Antibody Fv mutants against urease subunit gamma

The target is urease subunit gamma from Acinetobacter baylyi: MELNPTEKDKMLIFTAGLVAERRKARGLKLNYPEAVAFISAALLEGARDGMSVAELMHYGTTLLSKSDVMDGVAEMIAEVQVEATFPDGSKLVTVHQPIV

The starting Fv, numbered sequentially along each chain: VH: EVQLLESGGGLVQPGGSLRLSCAASGFHFDAYAMSWVRQAPGKGLEWVSSINTNGDRTYYADSVKGRFTISRDNSKNTLYLQMNSLRAEDTAVYYCARHLGRRSFIAFALDVWGQGTTVTVSS VL: QAVLTQPASLSASPGASASLTCTLRSGDGGELESVYWYQQKPGSPPQYLLRYYSDSHKQQGSGVPSRFSGSKDASANAGILLISGLQSEDEADYYCMIFHGNASVFGGGTKLTVL

Predicted structure:
């Protein structure tokens, strides 16, 4: 059974997010791609769990602080954007300035 | 037993200031976002302010922005609301409320409420 | 800005059902997503009842009887709180809430009278 391109992208984001989560749990500061994957995976999971777009846009700003990431990473991430599946359809979620 | 207890309400003249406190017990306070919600006499609920778990994100209703400051001290399990430049329309019962869902995706429900503290702004 | 509109009052008989509506109007034409419901009895703080997004994504508050349930009317852009088997203790004010623009937005409330 093959996944379509959208399904492959979501699996890659989820997998990268799990790796980032494990590194953060070990006390490592996340680099740029790890921080983006961490946030993106959380947004996809939240949508599947029934959070609304507005709730996810708020939630996405609560996931990482500056102390969780390497120096300069917070400023490098102006936004994180994912297309997620909600109970009432697919929607775009954009989280602005997710790390303060 | 999970509890929230507000204090610091009272009678104040317009332009005055008050500081509200909310003492939390029976749960890991630092794991929960918190809100202040007010209710004017005989009126409905109005959200005032919210703060995330570590205090680095704060949010305010337009009606209080620039005058009120929400804060928390996780070492003391206490939520605060500093209210400056008080107006008659700020007269209300002020409730402290906990957001449901320590790691729950329904974290926007307000599942635990205090009994409230009354603020009266009158000349 | 998002506004939630609720009827000011509603009456129903003991043992009957009450259907409380909460209609969303927003400046950007947004559709209602998750709706949160609260009960408030005189002299008491509000109590969380339930959340409804869809039949597959809903949540009952702790200790809230199953006779309280949520639904939506998509054509009216409205959330609905259904209370079946009404009891005298269900006489209260009921508020809906949504999360919009980093803010909790409450409806004006409905006073339910059980006659």
């Amino acid at each position: 059974m093959e996944l379509n391109p959208t399904e492959k992208d979501k699996m890659l984001i989820f997998t990268a997010g799990l790796v980032a989560e494990r590194r953060k749990a070990r006390g490592l500061k996340l680099n740029y791609p790890e921080a983006v994957a961490f946030i993106s995976a959380a947004l996809l999971e939240g949508a599947r769990d029934g959070m609304s777009v507005a709730e996810l846009m708020h939630y996405g700003t609560t996931l990482l602080s500056k102390s969780d990431v390497m120096d300069g990473v917070a400023e490098m991430i102006a936004e994180v954007q994912v297309e997620a599946t909600f109970p009432d359809g697919s929607k775009l979620v954009t989280v602005h300035q997710p790390i303060v | 037993e999970v509890q929230l207890l507000e204090s610091g309400g009272g009678l104040v003249q317009p332009g005055g200031s008050l500081r509200l406190s909310c003492a939390a017990s029976g749960f890991h306070f630092d794991a929960y976002a918190m809100s202040w919600v007010r209710q004017a006499p005989g009126k409905g609920l109005e959200w005032v302010s919210s703060i995330n778990t570590n205090g680095d994100r704060t949010y305010y209703a337009d009606s209080v922005k620039g005058r009120f400051t929400i804060s928390r001290d996780n070492s003391k399990n206490t939520l605060y609301l500093q209210m400056n430049s008080l107006r008659a329309e700020d007269t209300a019962v002020y409730y402290c409320a906990r957001h449901l869902g320590r790691r729950s995706f329904i974290a926007f429900a307000l599942d635990v409420w205090g009994q409230g503290t009354t603020v009266t702004v009158s000349s | 800005q998002a506004v939630l509109t609720q009827p000011a009052s509603l009456s129903a008989s003991p043992g009957a059902s009450a259907s409380l509506t909460c209609t969303l109007r927003s400046g950007d034409g947004g559709e209602l997503e998750s709706v949160y419901w609260y009960q408030q009895k005189p002299g008491s703080p509000p109590q969380y009842l339930l959340r409804y997004y869809s039949d597959s994504h809903k949540q009952q508050g702790s200790g809230v009887p199953s006779r309280f349930s949520g639904s939506k009317d998509a054509s009216a852009n409205a959330g609905i709180l259904l209370i079946s088997g009404l009891q005298s203790e269900d006489e209260a004010d009921y508020y809906c809430m949504i999360f919009h623009g980093n803010a909790s937005v409450f409806g004006g409330g409905t006073k339910l009278t059980v006659l």

All structures and outcomes here are computed predictions, and none has been tested by experiment.

The first mutant carries heavy A33E, at a CDR-H1 alanine with no steady hold on the target. Predicted binding is much stronger, and this mutant becomes the template. The glutamate hydrogen bonds to target H58 and rests against it, while light S34 and R51 gain bonds to target E55. The longer, polar side chain probably supplies a partner for a histidine that alanine cannot reach.

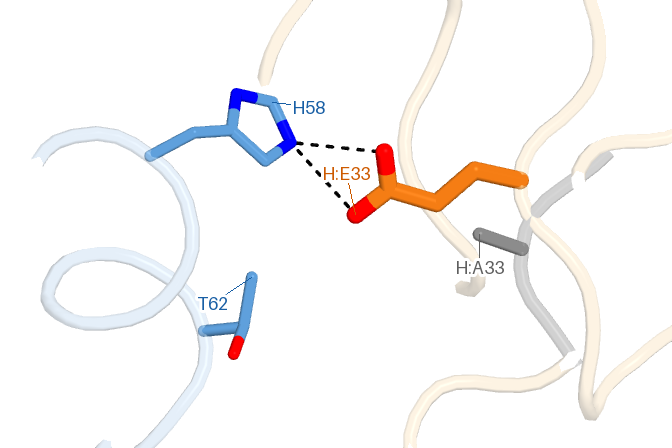
Heavy A33E beside target H58 and T62, with the old side chain gray, the new one orange and target residues blue. Only one of the repeated predictions is pictured each time, with dashes for its possible hydrogen bonds; the text counts only contacts that most of the models share.

Heavy D30S changes another CDR-H1 residue without a lasting target contact. The mutant scores level with the template and is set aside. Serine makes no steady contact either, which likely explains the result despite some new CDR-H3 contacts.

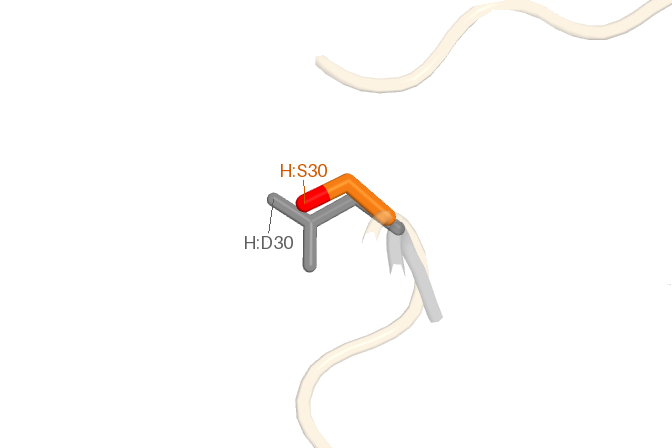
Heavy D30S, with no target residue near enough to draw.

Next, heavy Y59Q is paired with light R51Y. The heavy tyrosine leans on target H58; the light arginine bonds to the target G50 backbone and forms a salt bridge with target E55. Predicted binding is much weaker. Glutamine loses the histidine contact, and the new tyrosine keeps the backbone bond but has no charge for the bridge. Either loss could be responsible.

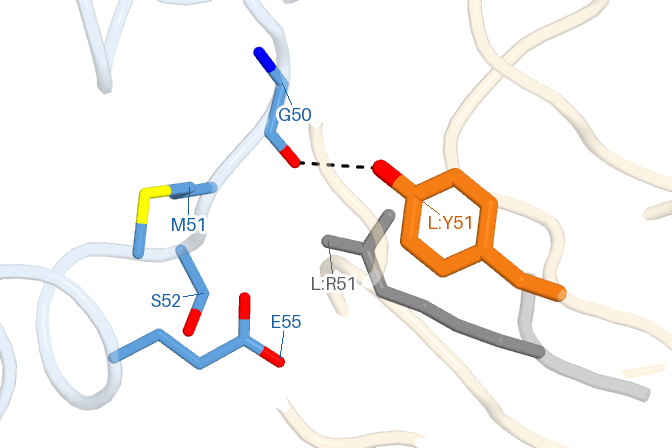
Light R51Y with target G50, M51, S52 and E55.

Heavy H28T and F105L come together with light Y53K and H57Y. Heavy H28 has no steady contact, and heavy F105 touches target D49. Light Y53 covers target G50 to S52, P87 and D88, hydrogen bonding to the last, while light H57 meets target G50 and P87. This mutant scores far below the template. The heavy swaps change little locally, and light Y57 adds target R48 and D49. Light K53 bonds to the target G50 and M51 backbone but gives up the ring's broad packing, a plausible cause.

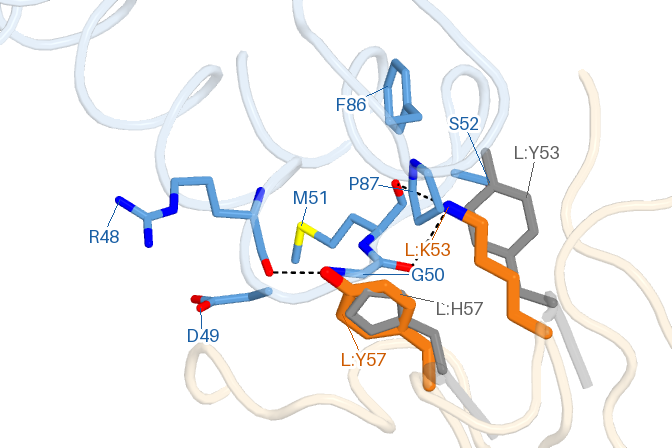
Light Y53K and H57Y with target R48 to S52, F86 and P87.

Heavy D56F and light E33Q replace an aspartate touching target V100 and a glutamate that touches target S52 and pairs with target K91. Predicted binding is weaker. Phenylalanine stays against target V100, while glutamine trades the salt bridge for hydrogen bonds to target S52 and the V53 backbone. The cost could lie in the added bulk or either lost charge.

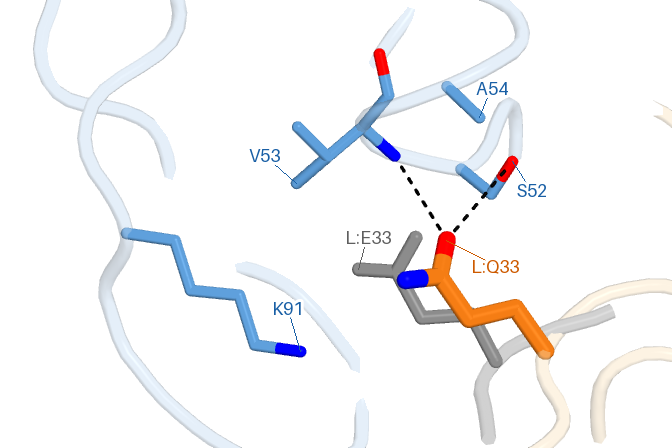
Light E33Q with target S52, V53, A54 and K91.

Another mutant combines heavy D56L and F105K with light Y53E and H57M. The old heavy residues touch target V100 and D49 respectively, and both light residues lie against target G50 and P87. It scores far below the template, and the Fv cannot be placed reliably. A glutamate near target D88 might be repelled, but there are no dependable contacts to confirm this.

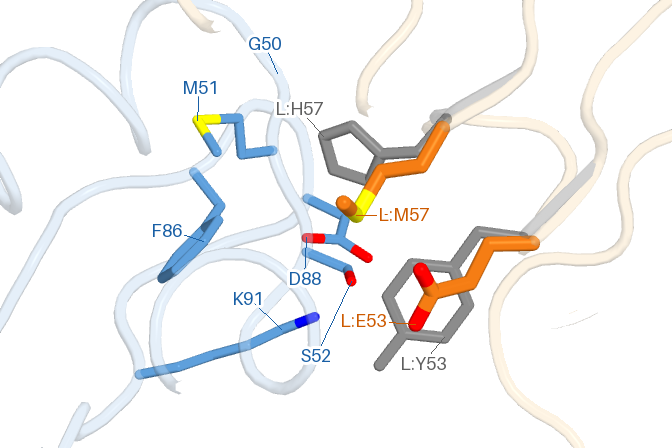
Light H57M and Y53E near target G50, M51, S52 and D88, with the old binder laid onto the new pose.

Light H57Y is now tried alone, replacing the histidine against target G50 and P87. Predicted binding is essentially unchanged, and the template stays. Tyrosine adds packing with target R48 and D49 and a bond to the R48 backbone, without evident benefit. The earlier drop that included this swap therefore probably comes from its companions.

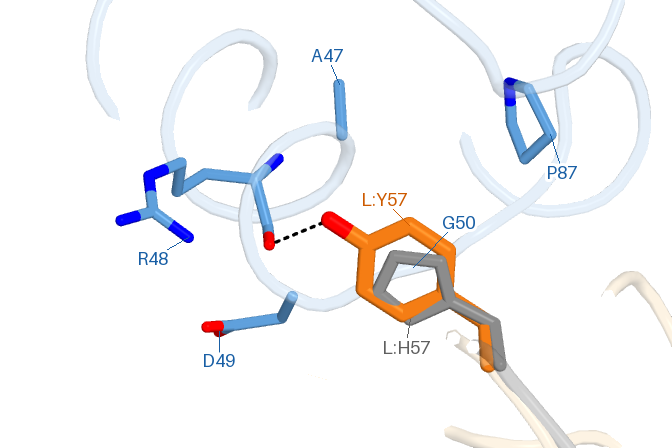
Light H57Y with target A47 to G50 and P87.

Light S56F alters a CDR-L2 serine with no steady target partner. The mutant scores about even with the template and is not kept. The ring finds no partner either, and changes elsewhere may cancel: heavy R103 pairs with target E21, while light Y53 loses its bond to target D88.

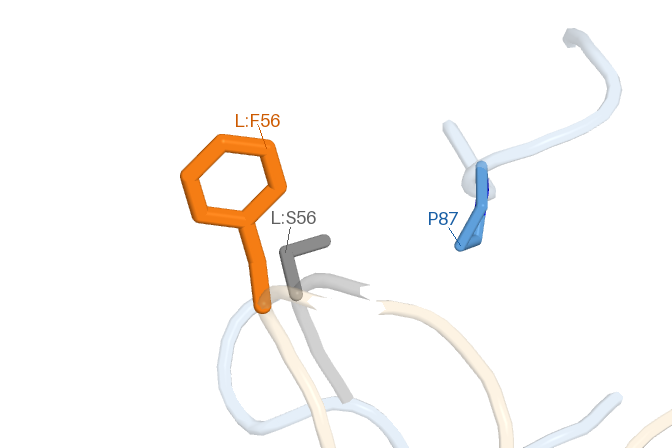
Light S56F near target P87.

Heavy R102L and light H57L replace a CDR-H3 arginine lacking steady contacts and the histidine beside target G50 and P87. The result is much weaker predicted binding. Heavy L102 reaches target Y59, and light L57 keeps the histidine's partners. However, light S34 and R51 lose their bonds to target E55, an indirect change that may explain the drop.

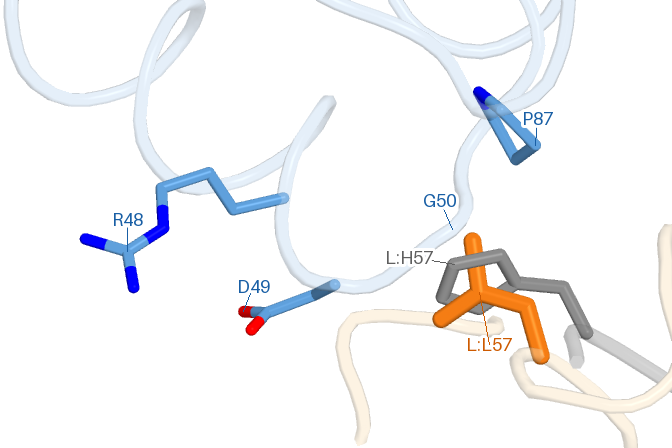
Light H57L with target R48, D49, G50 and P87.

Heavy R57N and F108V are combined with light Y53W and F99S. Heavy R57 touches target T61 and V100 and bonds to the target Q97 and P98 backbone. Heavy F108 lies on target E55 and H58, light F99 on that same histidine, and light Y53 across the target loops around G50 and P87. The mutant scores far below the template, with no trustworthy placement. Shrinking several large interface side chains probably removes too much support, though no single swap can be blamed.

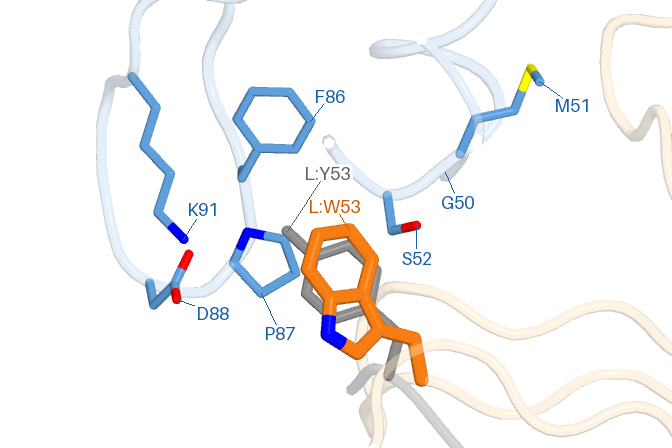
Light Y53W with target G50 to S52, F86 to D88 and K91.

Heavy N52T, R102P and A107P, with light G30A, all change residues that lack steady contacts. Predicted binding is slightly stronger, making this the template. Heavy P102 meets target Y59, heavy P107 meets target M51 and E55, and heavy T52 grazes target H58; light A30 stays free. The prolines may add nonpolar packing and stiffen CDR-H3, but their effect is not isolated.

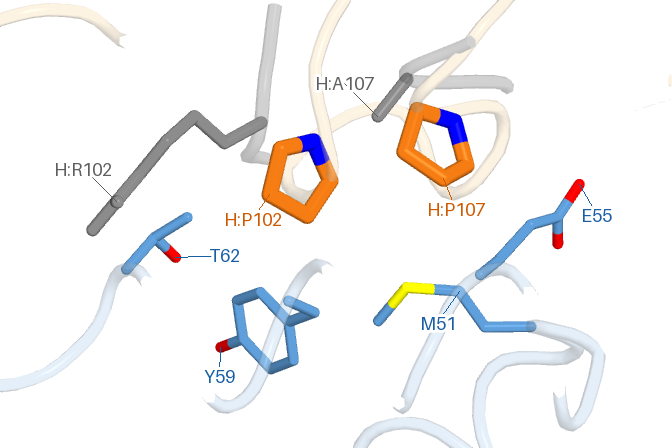
Heavy R102P and A107P with target M51, E55, Y59 and T62.

Heavy E33L and P102K join light H57Y and F99L. In the template, heavy E33 bonds to target H58, heavy P102 touches target Y59, light H57 meets target G50 and P87, and light F99 covers target A54 and H58. This combination scores below the template. Heavy L33 only brushes target T62, heavy K102 has no steady partner, light L99 shifts to target E55, and light Y57 again bonds to the target R48 backbone. A looser hold on target H58 is a likely contributor.

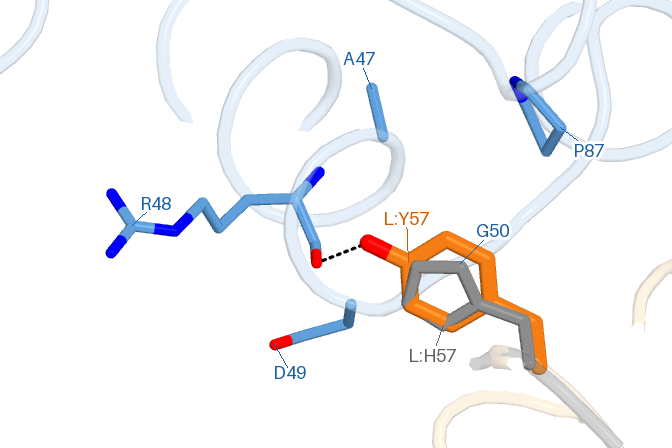
Light H57Y beside target R48, D49, G50 and P87.

Light E33Q and Y36N replace the glutamate bonded to target S52 and K91 and a tyrosine bonded to target E55. Predicted binding holds about steady, and neither swap is kept. Glutamine lies against target S52 and K91 and bonds to the V53 backbone. Light N36 has no steady contact, and light S34 also releases target E55. Those bonds may be dispensable, or offset by a new salt bridge from light E31 to target K91.

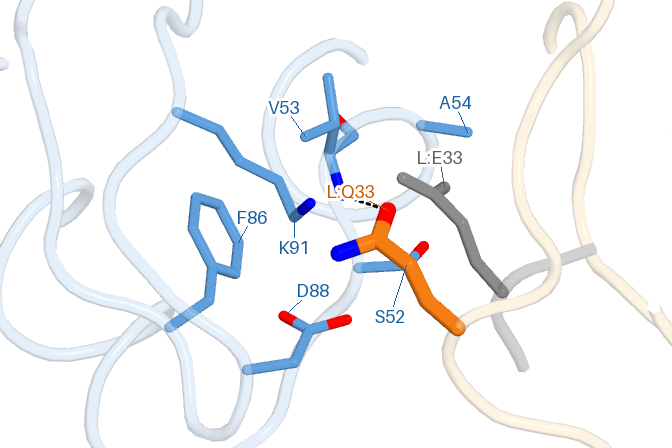
Light E33Q with target S52, V53, D88 and K91.

Heavy F105K and light E33S replace the ring against target D49 and the same glutamate bonded to target S52 and K91. The mutant scores slightly above the template and takes its place. Lysine stays against target D49, serine just grazes target S52, and light N102 regains a hydrogen bond to target H58. A positive side chain may suit the acidic aspartate, although no salt bridge appears and the swaps are not separated.

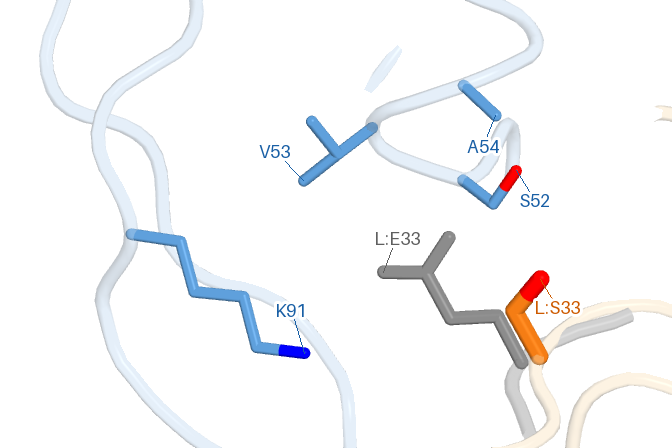
Light E33S with target S52, V53, A54 and K91.

This last mutant is the best overall, with much stronger predicted binding than the start. It carries heavy A33E, N52T, R102P, F105K and A107P, plus light G30A and E33S: VH: EVQLLESGGGLVQPGGSLRLSCAASGFHFDAYEMSWVRQAPGKGLEWVSSITTNGDRTYYADSVKGRFTISRDNSKNTLYLQMNSLRAEDTAVYYCARHLGPRSKIPFALDVWGQGTTVTVSS VL: QAVLTQPASLSASPGASASLTCTLRSGDGAELSSVYWYQQKPGSPPQYLLRYYSDSHKQQGSGVPSRFSGSKDASANAGILLISGLQSEDEADYYCMIFHGNASVFGGGTKLTVL

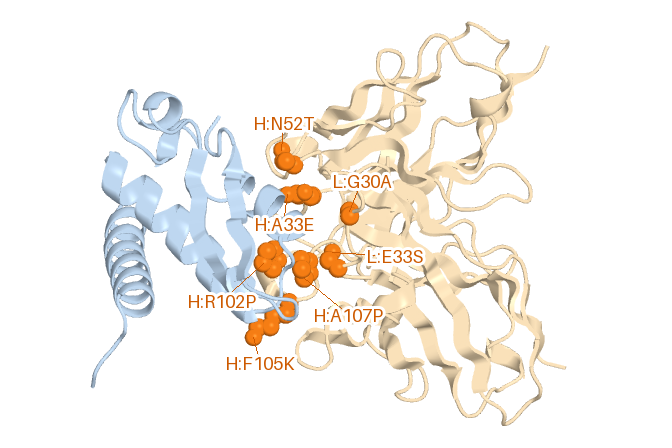
The final complex, target pale blue and binder pale orange, with side chains that differ from the start as orange spheres.

The predictions favor a binder centered on target H58 and E55. The clearest gain is a glutamate at heavy 33 bonding to that histidine, which is also surrounded by the rings of heavy Y59, heavy F108 and light F99. Target E55 appears to want the positive charge of light R51. On the flanks, the favored designs keep light Y53 across the target G50 and P87 loops, and heavy D56 and R57 at the target's C-terminal end. Prolines at heavy 102 and 107 and lysine at heavy 105 have more modest support, from combined swaps only.

The changes to avoid are those that strip packing from target H58, break the salt bridge to target E55 or replace light Y53. Each accompanies weaker predicted binding, though always in mutants with several swaps. Larger rings at light 56 or 57 bring no predicted gain on their own.